The target was a bacterial cAMP-binding domain of the kind found in CRP and in the regulatory subunits of cAMP-dependent protein kinases. Its site combined a largely hydrophobic helical face with neighboring strands and loops.

Target sequence: MRLQDINITAGPLFIGLTNEDAITILERCTTVIKVYAKGEYIVRQGDPVVQLLLPVSGFVRTEMITKEGNVVEIDFIEALRPLAPAFLFADRNMFPVDVIAAEDTTVYVIDRIKWLSEMNANERLLLNFMRLMSNIAVFLSNKVQMMSIKSLKGKLALFILENTRPQTPSFRLSRTLTQLAEHFGVQRPSLSRTIGELVSDGVIEWNKKEIRVLDRFKLECLI

Starting binder, three helices in 65 residues: SILRELISILQELVDQVEKGKDNEKVLERVVKVLNKLIEFVEDGDPDGFSEEDRAFLISILMKPR

In silico complex, binder last:
């Protein structure tokens, strides 16, 4: 399969470029093209992330050996999505997983320094990479924050804060209370009591599925 | 806490990215935030992430959203 037959602007790195321009950039910054058969290892857990790896055809699966020694299959990554982009410029720049070709997979191996040079010369490319990194960071930080809050009251507070702003202090819940309790990993009566506490304390109003923040400062103090 | 400080910095950086200002400097700061988050996820704390939670957090780092 020739690169010209693939629309690489369908992936996040080259959005907003013409495919011709994107291919020119990719070829200019690629040091080697590697082809993997189904089942071949592309990288091993612990390998340094010193190049940007872009599958242009095929797809890969990932496995992690946990601290407990268990093997966990984490995800499948389709072509046109770079592998582990968050690690490319990281201080701790090691692959956290094995990456295995799940079918015949072609990977463009992009030199890190040439990639920086291409981004310095092309504002669209830099913006695309910035958005990619920022979206990873935002999503990750939100998940880490939720996982770090131990109390149900704190988790509920964060949930409400994420769905409101100071100028738009109310929202309509899209879930039933049973579904929301499941989301927090608690029984419905526990959630109902916690809602009641926040209402009783004058922090929120809760009428059926309509939630309104009355004291945003107090709500923020709970997280 | 360190997490709240990182989240606050990150929210500010997201706003700057949306405005399209100082893109190289913003990227540098995003990478610094990611370094802190990677360290937190990989090192874990004693109260820790479950194996499943760590795998999910790692999947976010591996795959663009």
């Amino acid at each position: 399969m020739r690169l010209q037959d693939i629309n690489i602007t369908a992936g996040p790195l080259f959005i907003g470029l013409t495919n011709e321009d994107a291919i020119t950039i990719l070829e200019r910054c690629t040091t080697v093209i590697k082809v993997y058969a189904k089942g071949e290892y592309i990288v091993r857990q612990g390998d340094p992330v010193v190049q940007l790896l872009l599958p242009v055809s095929g797809f890969v699966r990932t496995e992690m050996i946990t601290k407990e020694g268990n093997v966990v299959e984490i995800d499948f990554i389709e072509a046109l999505r770079p592998l582990a982009p968050a690690f490319l410029f990281a201080d701790r720049n090691m692959f956290p997983v094995d990456v295995i070709a799940a079918e015949d997979t072609t990977v463009y191996v992009i030199d890190r320094i040439k990639w920086l040079s291409e981004m310095n010369a092309n504002e669209r490319l830099l913006l695309n990479f910035m958005r990619l990194m920022s979206n990873i960071a935002v999503f990750l930080s939100n998940k880490v924050q939720m996982m770090s809050i131990k109390s149900l009251k704190g988790k509920l507070a964060l949930f409400i804060l994420e769905n409101t702003r100071p100028q738009t202090p109310s929202f309509r819940l899209s879930r039933t209370l049973t579904q929301l309790a499941e989301h927090f990993g608690v029984q419905r009566p526990s959630l109902s009591r916690t809602i009641g506490e926040l209402v009783s304390d004058g922090v929120i109003e809760w009428n059926k599925k309509e939630i309104r923040v009355l004291d945003r400062f107090k709500l923020e103090c709970l997280i | 806490s360190i997490l709240r400080e990182l989240i606050s910095i990150l929210q500010e950086l997201v706003d700057q990215v949306e405005k399209g200002k100082d893109n190289e400097k913003v990227l540098e700061r995003v990478v610094k935030v990611l370094n802190k988050l990677i360290e937190f996820v990989e090192d874990g704390d004693p109260d820790g992430f479950s194996e499943e939670d760590r795998a999910f957090l790692i999947s976010i780092l591996m795959k663009p959203r």

Nothing was measured in a laboratory; all structures and outcomes were computed. Each variant introduced substitutions into the binder and was compared with the reference, the best design up to that point.

## Variant 1: E24D

E24D shortened Glu24 in binder helix 2, which only grazed target Asn120. Predicted affinity was essentially flat, and the reference stayed. Asp24 brushed target Leu126 instead, suggesting that either acid was too peripheral to matter much.

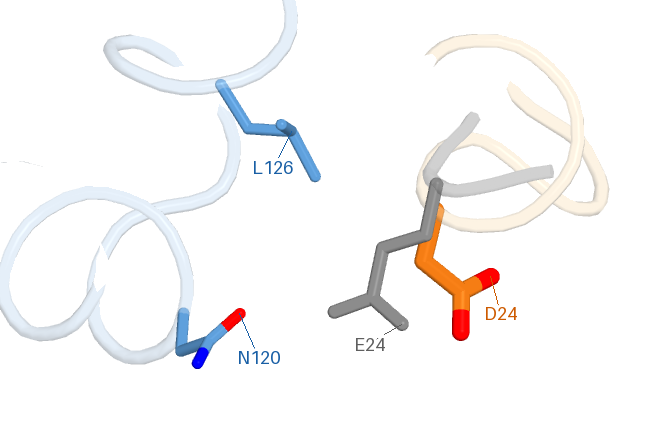
E24D near target Asn120 and Leu126, with the old side chain gray, the new one orange and target residues blue. Dashes in these pictures mark polar contacts in a single prediction; the text goes by what most predictions agree on, which may be fewer bonds.

## Variant 2: L37W

L37W replaced Leu37 in helix 2, which lay against target Leu140 and Ser141. The variant was predicted to bind more loosely and was dropped. It could not be placed reliably on the target, possibly because the indole was too bulky to fit between the helices.

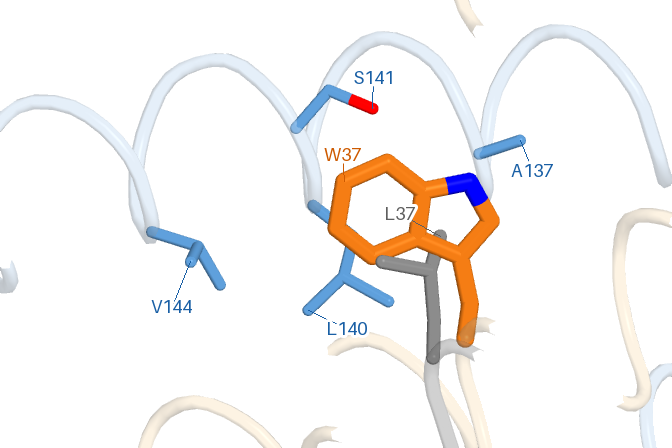
L37W with target Ala137, Leu140, Ser141 and Val144.

## Variant 3: F49L and F56V

F49L and F56V removed two aromatic rings: loop residue Phe49 touched target Met147, and Phe56 in helix 3 touched target Lys143 and Met147. The variant ranked alongside the reference in predicted binding and was not kept. Leu49 made no lasting contact, while Val56 retained both partners. Neither ring appeared essential.

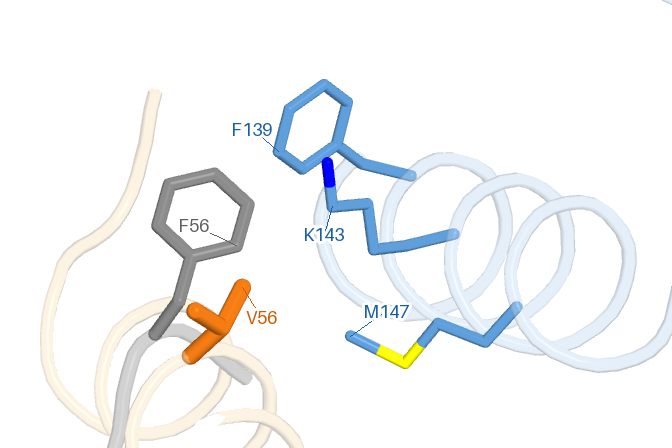
F56V with target Phe139, Lys143 and Met147.

## Variant 4: F49M

F49M placed a flexible side chain where Phe49 met target Met147. The computed stability of the complex was about the same, so the reference stood. Like leucine, methionine found no consistent partner, again implying that this loop contact contributed little.

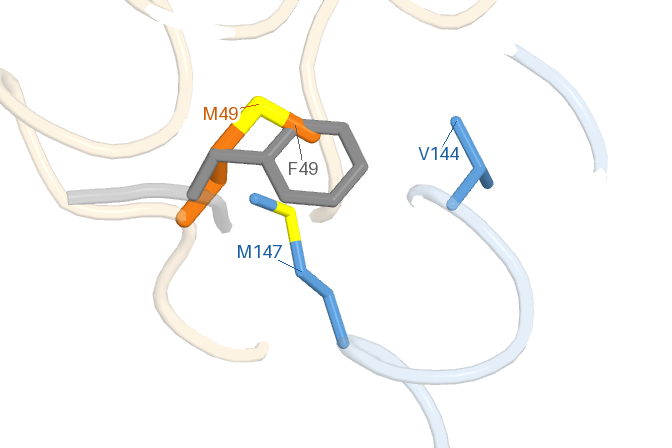
F49M with target Val144 and Met147.

## Variant 5: V41L and I60H

V41L enlarged Val41 in helix 2, which skimmed target Leu140 and Val144. I60H replaced Ile60 in helix 3, which rested on target Phe139, Leu140 and Lys143. Predicted binding was reduced, and the pair was discarded. No dependable arrangement of the complex emerged. A polar imidazole may have suited this hydrophobic patch poorly, although crowding by Leu41 was also possible.

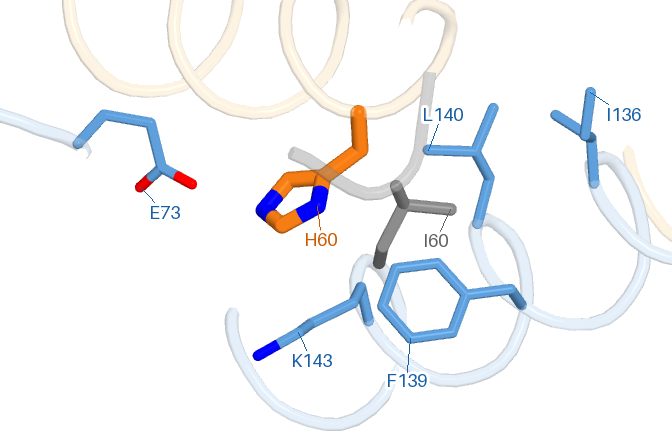
I60H with target Ile136, Phe139, Leu140 and Lys143.

## Variant 6: R54W

R54W removed the positive charge of Arg54 in helix 3, which sat near the similarly charged target Lys67. The modelled interaction was weaker than that of the reference, which was retained. The binder's placement became uncertain. Relieving repulsion might have been expected to help, so the contacts did not explain this result.

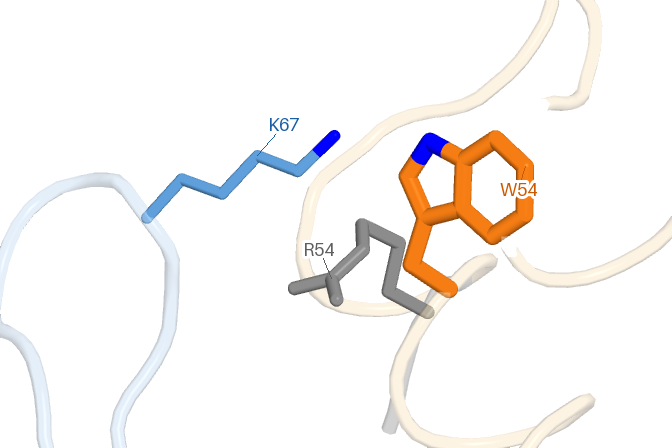
R54W with target Lys67.

## Variant 7: P64G

P64G altered the binder's C-terminal tail, where Pro64 made a backbone hydrogen bond to target Arg81 and lay against Arg81, Pro82, Pro85 and Leu132. Predicted affinity rose, and this variant became the reference.

Gly64 only brushed target Arg81 and Ile136, but the backbone of binder Lys63 now hydrogen-bonded to Arg81, and binder Glu39 gained a salt bridge with target Arg92. Freedom from the rigid proline ring may have let the tail settle more favorably.

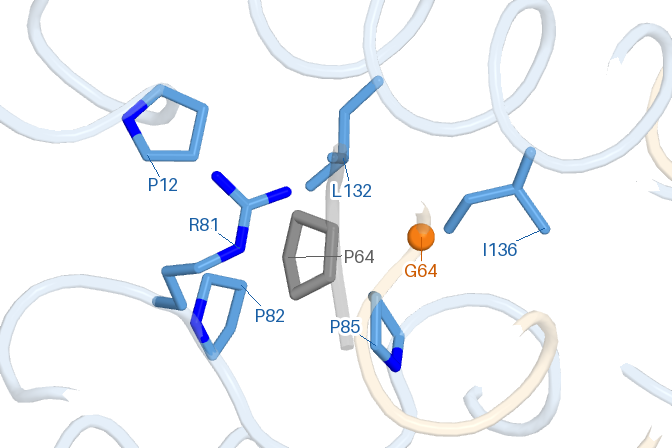
P64G with target Arg81, Pro82, Pro85, Leu132 and Ile136.

## Variant 8: L34F and L61Y

L34F and L61Y introduced two aromatic rings. Leu34 in helix 2 contacted target Ala86, Met133 and Ala137, and Leu61 in helix 3 contacted target Phe87 and Leu140. The variant was predicted to bind far more loosely and was rejected. It had no reliable position on the target. Either ring could have overfilled the center of the interface.

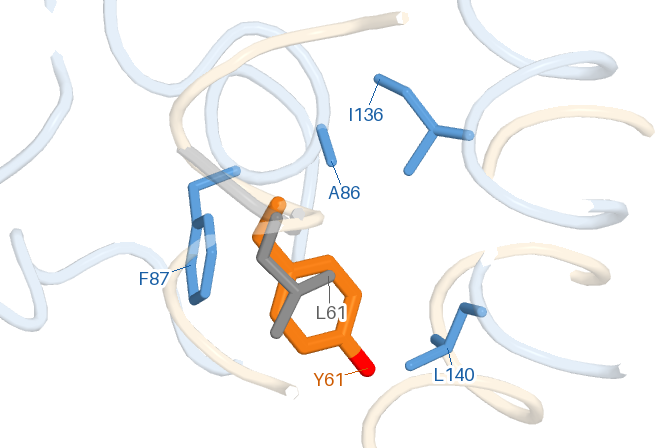
L61Y with target Ala86, Phe87, Ile136 and Leu140.

## Variant 9: L34V and L37F

L34V shrank Leu34, which touched target Ala86, Met133 and Ala137, while L37F enlarged Leu37, then against target Ala137 and Leu140. Predicted binding ranked far below the reference, and neither was kept.

Val34 lost Ala137, Phe37 retained both partners, and the salt bridge from binder Glu39 to target Arg92 disappeared. Together with L37W, this suggested that position 37 had little room for a ring, although Val34 may have contributed.

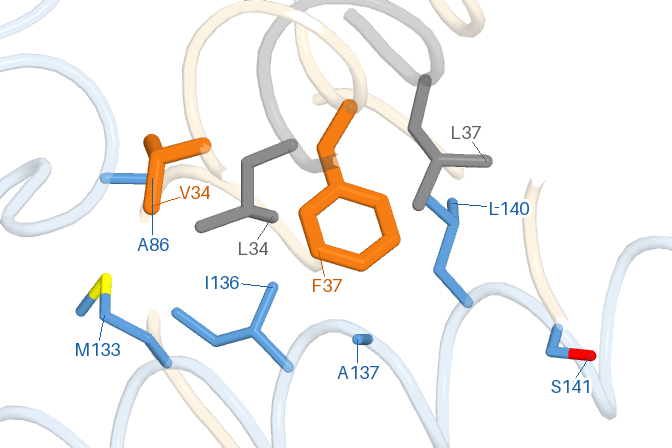
L34V and L37F with target Ala86, Met133, Ala137 and Leu140.

## Variant 10: L27F and V30M

L27F and V30M enlarged two residues in helix 2. Leu27 touched target Phe129 and Met130, and Val30 touched target Met133. The pair stabilized the modelled complex and was carried forward.

Phe27 reached target Phe89, Leu116 and Met119, while Met30 took over Phe129 and Met130. The two probably covered this hydrophobic surface more fully, but their separate contributions were unresolved.

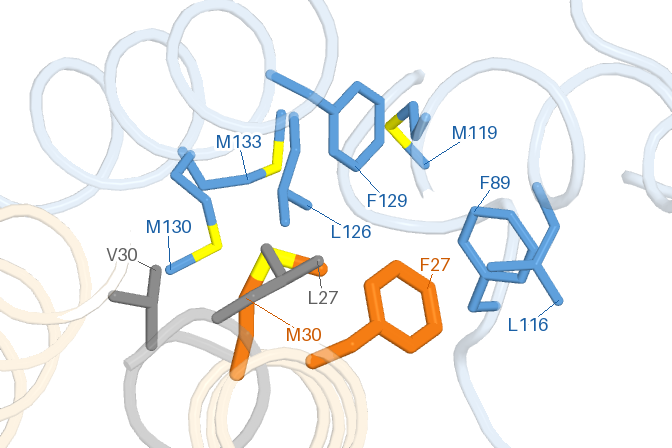
L27F and V30M with target Phe89, Leu116, Met119, Phe129 and Met130.

## Variant 11: M30F and V31M

M30F replaced Met30, which lay on target Phe129 and Met130, and V31M lengthened Val31, which touched target Phe89. Computed binding declined, leaving the reference in place.

Phe30 contacted Met130 and Met133 but not Phe129, and Met31 still met Phe89. Binder Asn35 lost a hydrogen bond to target Asp91. The added bulk may have shifted helix 2.

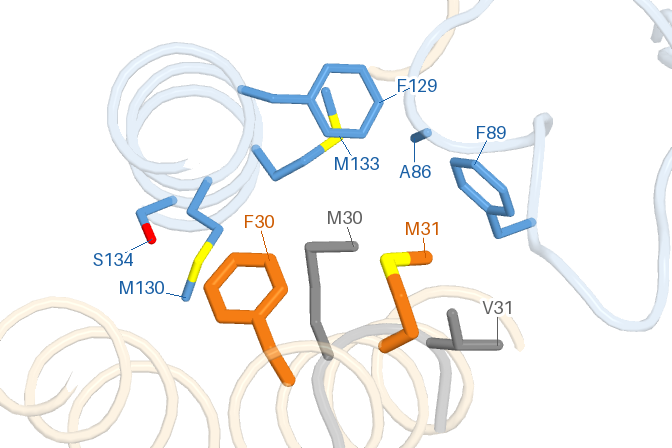
M30F and V31M with target Phe89, Phe129, Met130 and Met133.

## Variant 12: D53L and L57W

D53L and L57W changed helix 3, where Asp53 touched target Met147 and Leu57 nestled among target Leu140, Lys143, Val144 and Met147. The predicted interaction was much weaker, and the variant was set aside.

Leu53 kept Met147, Trp57 lost Lys143, and the contacts of binder helix 1 shifted. The indole may have displaced the binder, though losing the aspartate could also have mattered.

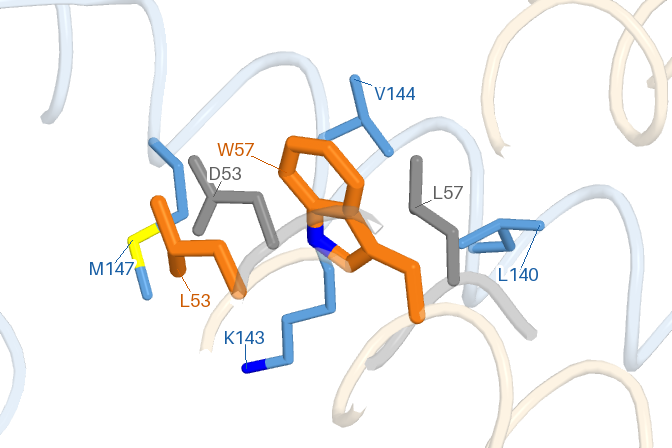
L57W and D53L with target Leu140, Lys143, Val144 and Met147.

## Variant 13: D53L and L61V

D53L again replaced Asp53 beside target Met147, this time with L61V, which shortened Leu61 against target Phe87. Predicted affinity fell sharply, and the reference was unchanged.

Leu53 still touched Met147, and Val61 met both Phe87 and Leu140, so these contacts offered no clear explanation. D53L was common to two large losses but was never tested alone.

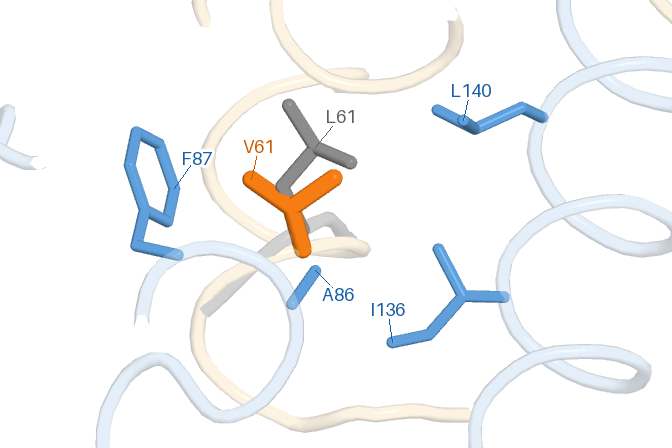
L61V with target Ala86, Phe87, Ile136 and Leu140.

## Variant 14: F56Y and M62Y

F56Y added a hydroxyl to Phe56, which touched target Lys143. M62Y replaced Met62 in helix 3, which lay among target Ile77, Ala84, Pro96 and Val97 and formed a backbone hydrogen bond with Ala84. The variant was expected to bind less tightly and was not adopted.

Tyr56 added target Met147. Tyr62 kept the methionine's contacts and also reached target Thr62, Leu83, Phe95 and Val99, while binder Leu57 and Ile60 each lost a partner. The wider contact may have reflected crowding of the pocket.

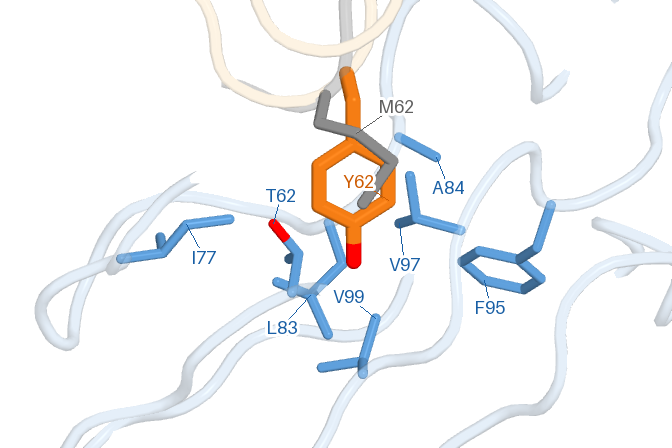
M62Y with target Thr62, Ile77, Leu83, Ala84, Phe95, Val97 and Val99.

## Variant 15: L34T and K63S

L34T replaced Leu34, then touching target Ala86 and Met133. K63S replaced Lys63 at the end of helix 3, which formed a salt bridge with target Asp75, touched target Ile77 and hydrogen-bonded to target Phe76 and Arg81. The variant ranked above the reference in predicted binding and replaced it.

Thr34 retained only Met133. Ser63 lost the salt bridge but kept Ile77 and the Arg81 bond. Binder Gly64 now also hydrogen-bonded to Arg81, and binder Arg65 to the Phe76 backbone. A better-seated tail may have outweighed the lost contacts, but neither substitution was isolated.

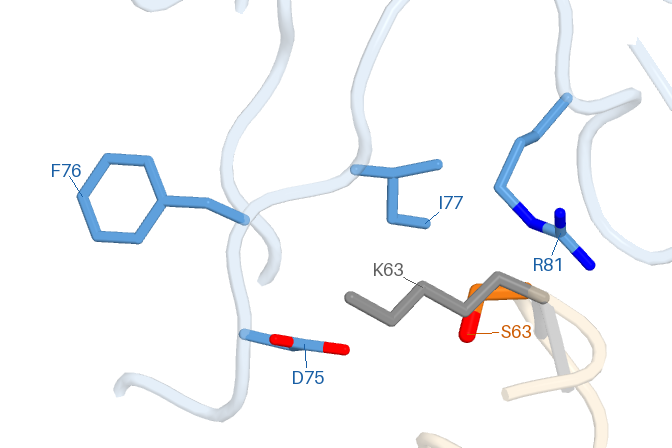
K63S with target Asp75, Phe76, Ile77 and Arg81.

## Final design and the target's preferences

The best design carried L27F, V30M, L34T, K63S and P64G. Its modelled interface was confident, and its predicted binding ranked far above that of the starting binder.

Final sequence: SILRELISILQELVDQVEKGKDNEKVFERMVKVTNKLIEFVEDGDPDGFSEEDRAFLISILMSGR

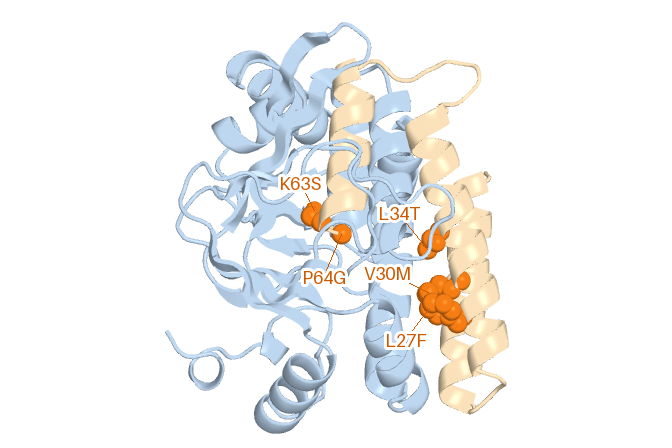
The final complex, with the target pale blue, the binder pale orange and side chains that differ from the start as orange spheres.

The predictions favored a hydrophobic interface with carefully sized side chains. Binder Phe27 and Met30 together covered the target patch around Phe89, Met119 and Phe129. Aliphatic Leu37, Leu57, Ile60 and Leu61 lined the target surface around Leu140 and Phe87, and flexible Met62 occupied the pocket beside target Ala84. Threonine at 34 paired with serine at 63 was favored, as was glycine at 64, with the binder's backbone hydrogen-bonding to target Arg81. Binder Asn35 bonded to target Asp91, and Glu42 and Asp43 to target Arg92, though none of the three was varied. Binder positions 24, 49 and 56 tolerated the smaller side chains tried.

The predictions disfavored tryptophan at binder positions 37 and 54. Evidence from paired substitutions also argued, less directly, against aromatic rings at 30, 34, 37, 57, 61 and 62, histidine at 60, valine at 61 and leucine at 53. Fit appeared to matter more than the amount of contact.